A phenylalanine stands out from one helix of the target, the retrovirus-related Pol polyprotein from transposon TNT 1-94 of rosids. Beside it runs a largely nonpolar strip with charged edges, where the starting minibinder rests its third and fourth helices. All structures and binding outcomes here are computed, not measured.

Target sequence: MKKKYQGTTRAKRQQLQLLRSEFETLRMKSGELVTDYFSQTMAIVNKMRIHDNKTEDVTIVEKILRSMTPKFNFVVCSIGKSNDIDELSIDELQSSLLIHEHKINKQGK

Starting binder: SPNEEELRELVERIAAILREKGVDENEIKAFEELLLNPNEDKVNEAFAFLFRSMRKFDKKTRKELLEIQEEILKVRMKIAAERAKKAKKQ

Predicted structure:
């Protein structure tokens, strides 16, 4: 157990750095659905949280909001105005974005 | 153009609030450049900065900042439409 801690700590730190890089790089692609983007983002977040995660929900919410494609610009602003972003859960954010995605698609062109 | 002047005025308004709240001047200048850049991905970078900067501001100030940002988005759309009309000459 003691030897495992020293080697495991360095390996965990390196793995966490790679996961953080993936998290920073991942952005919503043009034409991608909100559901698909959230699934990819949460897969990375769940892996980070297993390894010794100190990432707060507000950090994840902020990353998601800045990673939306430009057609969501007004929606991102509307969500920020309507909510206390420090208290917004990831599930609430996904629900809000899904509602607006449907509105955008109905009004789209 | 009138819309470009309005954009500059709105960007100055939001920057003045950030400055009044003690945000670093170099960061404010970078934020202004992002909002004046025609690239829409730069607007998303500006949103990330604004959200991070205003996390500790009172709710009234946060709402005011986002209202100005929304107006900036509207004016940017008008400017983009003007440029598209000029590029589409027959």
């Amino acid at each position: 157990m003691k030897k495992k801690y020293q080697g495991t700590t360095r390996a965990k730190r390196q793995q966490l750095q790679l996961l953080r890089s993936e998290f920073e790089t991942l952005r919503m692609k043009s034409g991608e659905l909100v559901t698909d983007y959230f699934s990819q983002t949460m897969a990375i977040v769940n892996k980070m949280r297993i390894h010794d995660n100190k990432t707060e929900d507000v950090t994840i919410v902020e990353k998601i909001l800045r990673s939306m494609t430009p057609k969501f610009n007004f929606v991102v602003c509307s969500i920020g105005k309507s909510n206390d972003i420090d208290e917004l859960s990831i599930d609430e954010l996904q629900s809000s974005l899904l509602i607006h995605e449907h509105k955008i698609n109905k009004q789209g062109k | 153009s009138p819309n470009e002047e309005e954009l500059r005025e709105l960007v100055e308004r939001i920057a003045a609030i950030l400055r009044e709240k003690g945000v670093d001047e170099n960061e404010i200048k970078a934020f202004e450049e992002l909002l004046l850049n025609p690239n829409e991905d730069k607007v998303n970078e500006a949103f990330a900065f604004l959200f991070r900067s205003m996390r500790k501001f009172d709710k009234k100030t946060r709402k005011e900042l986002l209202e100005i940002q929304e107006e900036i988005l509207k004016v940017r759309m008008k400017i983009a439409a003007e440029r598209a009309k000029k590029a589409k000459k027959q």

Each design mutates the template, meaning the best binder so far.

## Design 1

In binder helix 3, Phe47 touches target Asn73, Val76 and Cys77, while Phe51 meets target Leu65, Val76, Gly80 and Ile85. What do F47M and F51S do?

Prediction: The calculation strongly disfavors them and finds no reliable binding arrangement. Small, polar serine may leave the nonpolar patch uncovered, though the two effects cannot be separated.

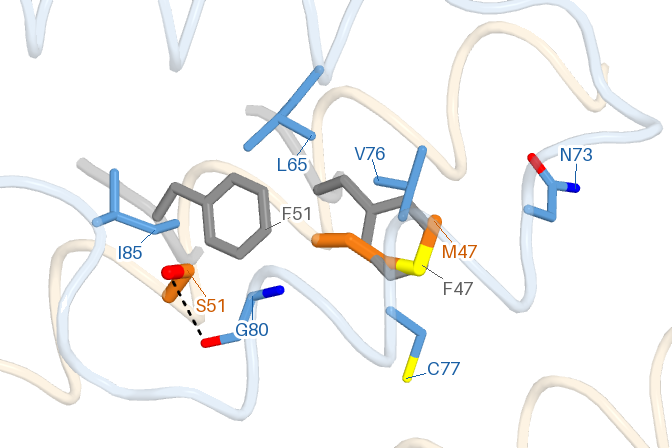
F47M and F51S near target Leu65, Asn73 and Val76, with old side chains gray, new ones orange and target residues blue. Only one of the repeated predictions is pictured each time, with dashes for its possible hydrogen bonds; the discussion ignores those that don't recur across predictions.

## Design 2

Binder Ala48 rests against target Arg66, and Leu66 in binder helix 4 covers target Cys77, Gly80 and Lys81. How do A48T and L66E fare?

Prediction: Predicted affinity decreases. Threonine touches target Glu62 and Arg66, hydrogen-bonding to the latter's backbone, but glutamate keeps only Lys81. Binder Phe47 and Phe51 also shed contacts, so lost nonpolar coverage probably outweighs the additions.

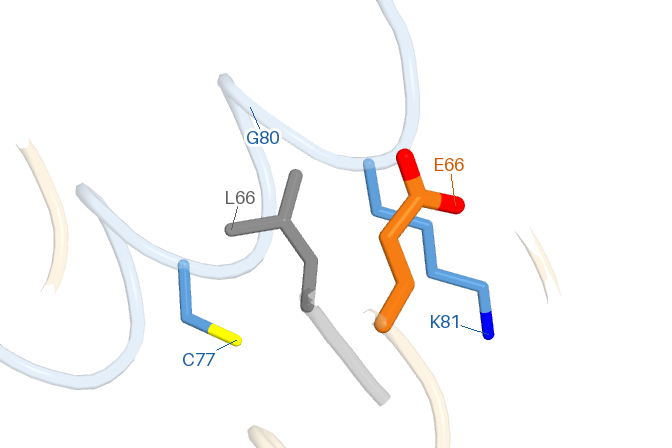
L66E beside target Cys77, Gly80 and Lys81.

## Design 3

Binder Phe51 occupies the nonpolar patch, and helix 4's Leu73 adjoins target Asn73 and Phe74. What follows from F51E and L73F?

Prediction: A large predicted loss follows, with the binder's placement uncertain. Burying glutamate's charge is a likely cost, and the new ring may add crowding.

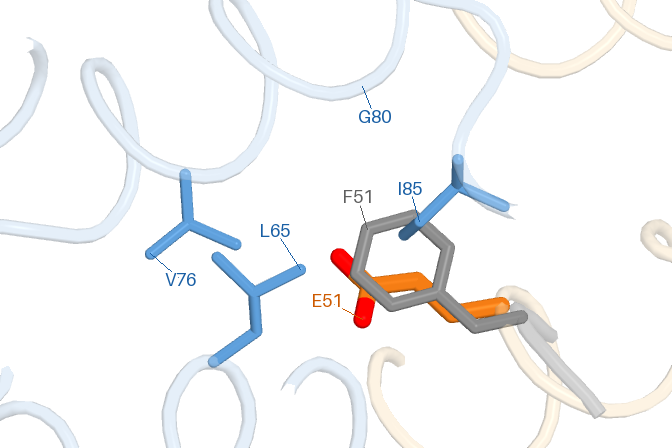
F51E overlaid on the template's pose, near target Leu65, Val76 and Ile85.

## Design 4

Binder Glu70 touches target Phe74 and Cys77 and forms a salt bridge with Lys81. Binder Arg55 and Glu67 only graze the target. What about R55E, E67L and E70H?

Prediction: They are predicted to impair binding severely, and no dependable complex emerges. Histidine, usually neutral, probably replaces the salt bridge poorly, though the other mutations may contribute.

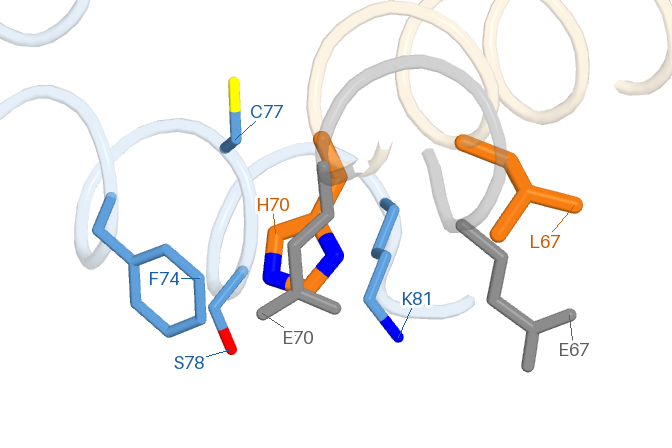
E70H and E67L near target Phe74, Cys77 and Lys81.

## Design 5

Binder Asn44, in helix 3, hydrogen-bonds to the backbone of target Met68, while binder Arg62 has no lasting partner. How do N44L and R62P compare?

Prediction: Predicted affinity decreases sharply, leaving the interface unresolved. Leucine's side chain cannot hydrogen-bond, and proline may distort helix 4.

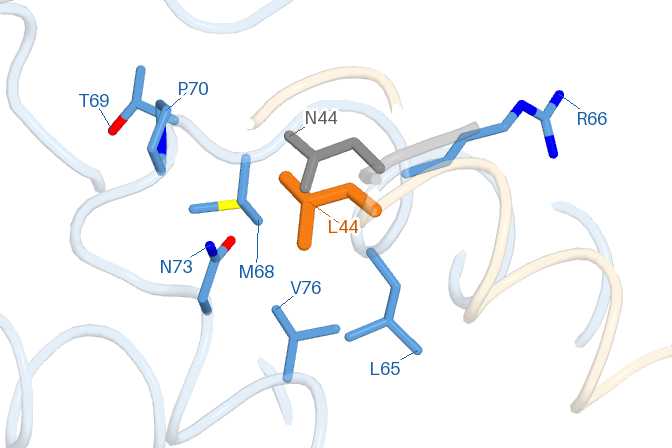
N44L near target Met68, Pro70 and Asn73.

## Design 6

Binder Glu40 touches target Pro70 and hydrogen-bonds to Asn73. Binder Arg52 skims target Glu62, and binder Lys59 lacks a steady contact. What comes of E40K, R52Y and K59R?

Prediction: Computed binding is about unchanged, and the template stays. On the target, lysine keeps Pro70 but loses Asn73, tyrosine meets Arg66, and arginine bonds to Asn83's backbone and pairs with Asp86. Gains and losses may cancel.

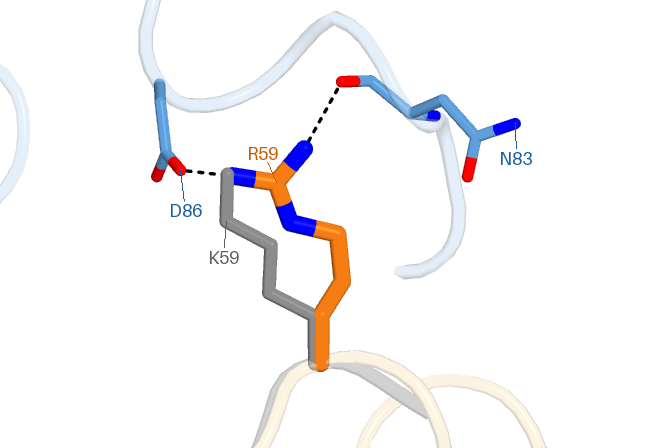
K59R near target Asn83 and Asp86, with the old binder overlaid on the new pose.

## Design 7

Binder Glu70 pairs with target Lys81, whereas binder Arg62 has no regular partner. What if R62D and E70R reverse both charges?

Prediction: The pair is heavily disfavored by the calculation, which cannot place the binder with confidence. Arginine facing Lys81 plausibly turns attraction into repulsion.

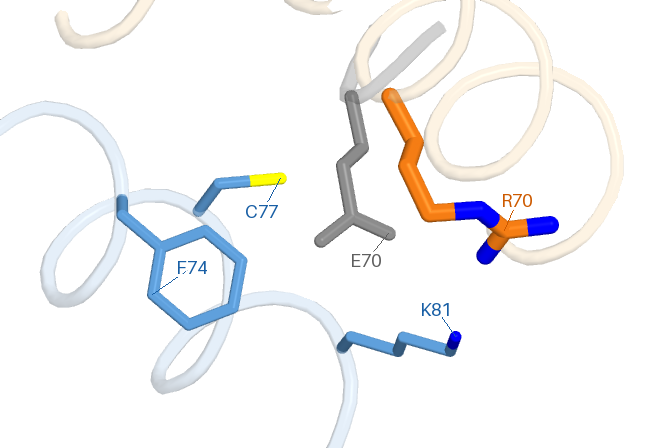
E70R beside target Phe74, Cys77 and Lys81.

## Design 8

Binder Glu40, Phe47 and Leu73 all contact target Asn73. How does the interface respond to E40V, F47W and L73R?

Prediction: The predicted loss is large, and no clear arrangement remains. Valine gives up a hydrogen-bonding group, tryptophan may be too bulky, and arginine would bring charge to a nonpolar contact.

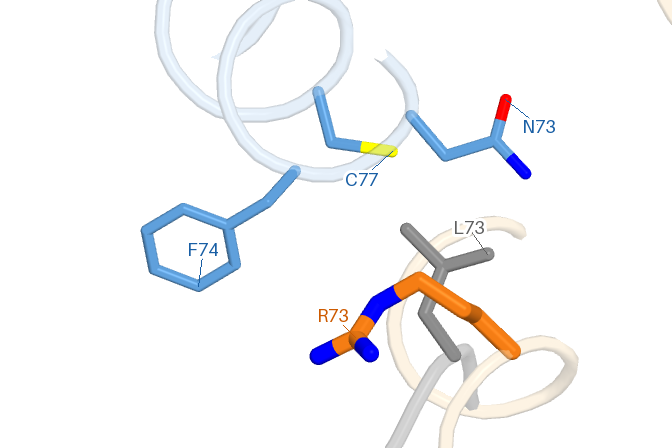
L73R beside target Asn73, Phe74 and Cys77.

## Design 9

Binder Phe47 and Leu66 share target Cys77, and binder Ala48 meets target Arg66. What is the effect of F47L, A48P and L66S?

Prediction: Predicted affinity decreases steeply, without a trustworthy pose. Proline may disrupt helix 3, while serine offers little of leucine's nonpolar surface.

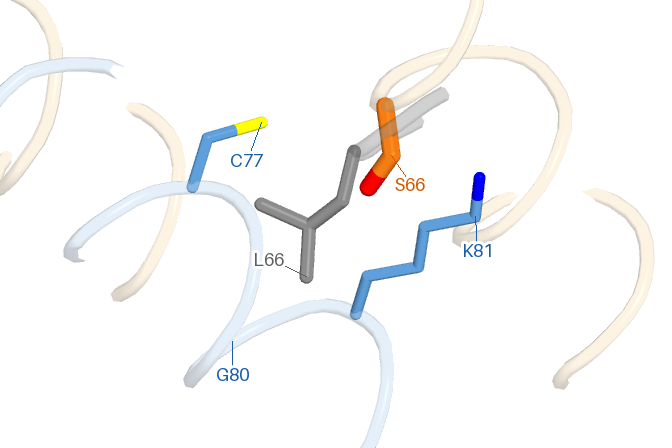
L66S beside target Cys77, Gly80 and Lys81.

## Design 10

Binder Phe51 lies against target Leu65, Val76 and Ile85, while binder Arg62 holds no steady contact. Where do F51K and R62Q lead?

Prediction: They are predicted to impair binding greatly, and the docking becomes uncertain. As with serine and glutamate, a polar replacement for Phe51 seems ill suited, although none is tested alone.

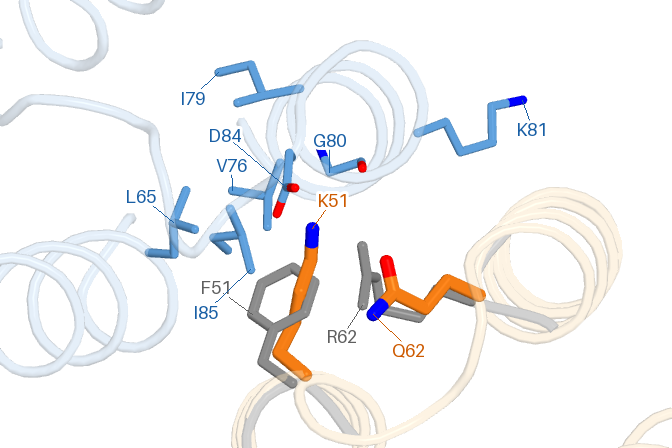
F51K and R62Q overlaid on the template's pose, near target Leu65, Val76 and Asp84.

## Design 11

Binder Asn44 bonds to target Met68's backbone, and binder Glu70 pairs with target Lys81. What happens with N44Y and E70Y?

Prediction: The calculation disfavors them and gives no reliable contacts. The rings may fit poorly, and tyrosine cannot maintain the salt bridge.

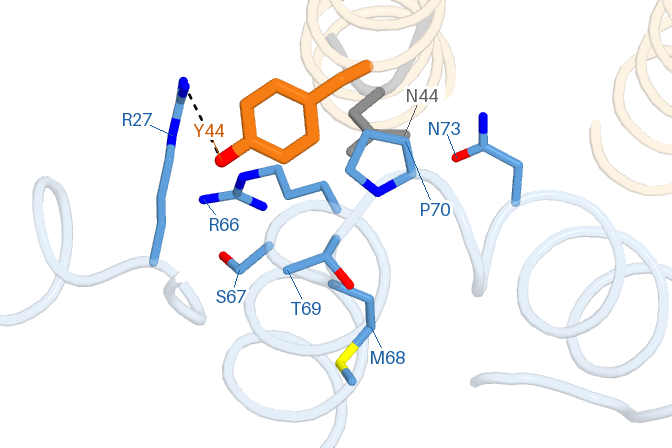
N44Y near target Met68, Pro70 and Asn73.

## Design 12

Binder Asn44 reaches target Met68, and one turn along, Phe47 touches target Asn73, Val76 and Cys77. What do N44A and F47N bring?

Prediction: They bring a large predicted gain, and this design becomes the template. Binder Asn47 hydrogen-bonds to the backbone of target Asn73, which also gains contacts with binder Val43 and Glu40's backbone. Alanine only brushes target Pro70 and Asn73. Smaller side chains may let helix 3 settle better, but neither mutation can take sole credit.

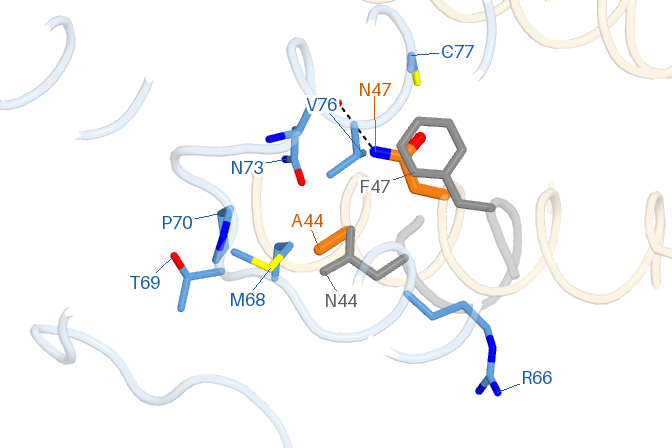
F47N and N44A near target Met68, Pro70 and Asn73.

## Design 13

Binder Asp41 and Lys63 lightly touch target Pro70 and Lys81 respectively, and binder Met77 leans on target Phe74. How do D41Y, K63R and M77Q fare?

Prediction: Predicted affinity increases, and all three join the template. Tyrosine lies against Pro70, arginine remains marginal, and glutamine has no steady contact. Binder Glu70 gains a hydrogen bond to target Ser78's backbone, while binder Phe51 loses target Ile85. Aromatic rings often stack well on proline, a plausible but unisolated cause.

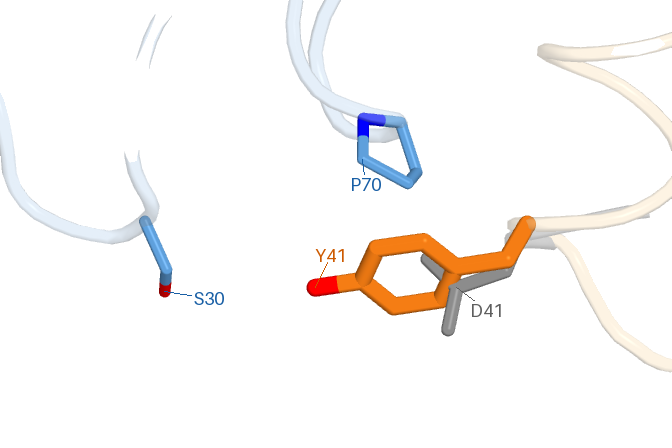
D41Y near target Ser30 and Pro70.

## Design 14

Binder Ala48 adjoins target Arg66, and binder Leu73 meets target Asn73 and Phe74. What if A48L and L73F enlarge both?

Prediction: The calculation strongly disfavors this design and leaves its placement in doubt. Either side chain may crowd the interface. L73F accompanies a large predicted loss in design 3 too, but never appears alone.

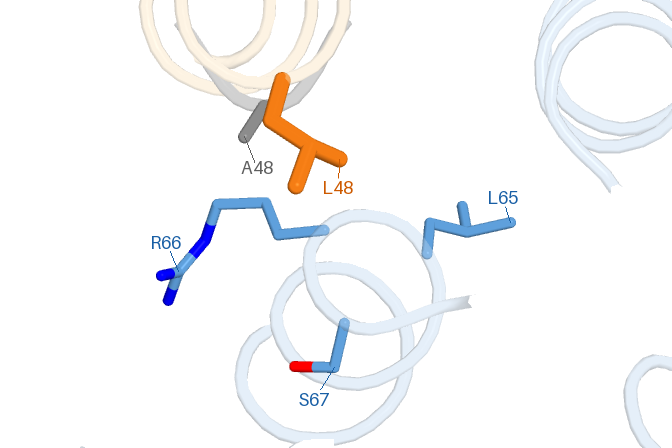
A48L overlaid on the template's pose, near target Leu65, Arg66 and Ser67.

## Design 15

Binder Arg52 now touches target Arg66 despite their like charges. Binder Arg55 bonds to target Thr59 and Glu62, and binder Glu70 to target Ser78 and Lys81. What results from R52L, R55F and E70Q?

Prediction: Predicted affinity decreases greatly. Leucine meets target Leu65 and Arg66, and phenylalanine spreads across target Val58, Val61, Glu62, Leu65 and Ile85, but glutamine scarcely reaches Lys81. Binder Arg62 also loses its pairing with target Asp84. Added nonpolar contact apparently cannot repay the lost salt bridges and hydrogen bonds.

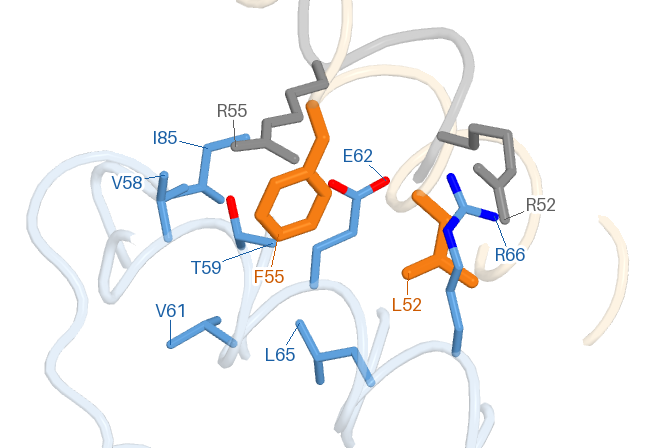
R55F and R52L near target Thr59, Glu62, Leu65 and Arg66.

## Design 16

Binder Glu40 hydrogen-bonds to target Asn73, while binder Arg52 and Lys74 touch target Arg66 and Phe74 respectively. What do E40R, R52A and K74D do?

Prediction: They are predicted to impair binding severely, and no contacts are clear enough to explain why. Since design 6 tolerates a positive residue at position 40, shortening the other two side chains may matter more.

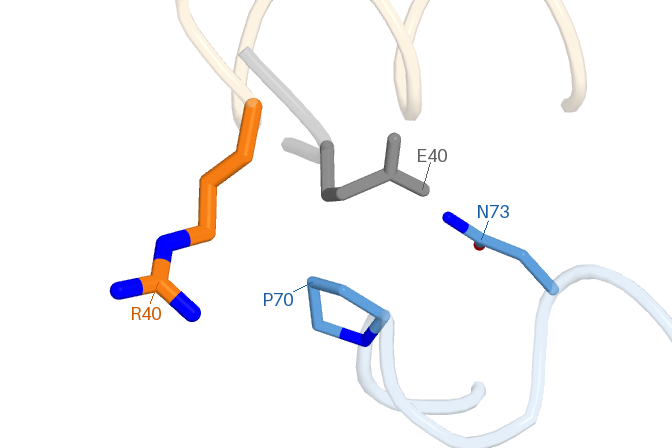
E40R overlaid on the template's pose, near target Pro70 and Asn73.

## What the target wants

Design 13 is the best overall, carrying D41Y, N44A, F47N, K63R and M77Q. Its interface is confidently modelled, with a large predicted gain over the start.

Final binder: SPNEEELRELVERIAAILREKGVDENEIKAFEELLLNPNEYKVAEANAFLFRSMRKFDKKTRRELLEIQEEILKVRQKIAAERAKKAKKQ

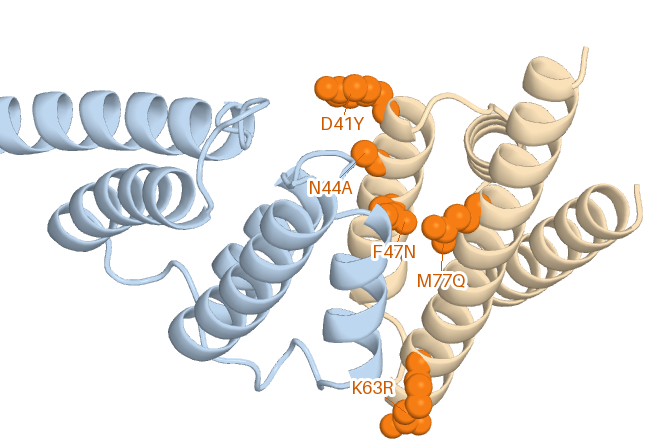
The final complex, with the target pale blue, the binder pale orange and mutated side chains as orange spheres.

In binder helix 3, the predictions favor small Ala44 together with Asn47, which joins Glu40 in hydrogen-bonding to target Asn73. They also favor aromatic Tyr41 against target Pro70, compact Ala48 against target Arg66, and Phe51 over target Leu65 and Val76.

In helix 4, they favor leucines at 66 and 73, covering target Cys77 and Phe74, and acidic Glu70 for target Ser78 and Lys81. At the edges, positive binder residues Arg55, Lys59 and Arg62 complement the target's acidic Glu62, Asp84 and Asp86.

The predictions disfavor designs with polar residues at binder positions 51 or 66, extra bulk at 48 or 73, a replaced Glu70, or proline in either helix. Because every design combines mutations, these preferences remain inferences.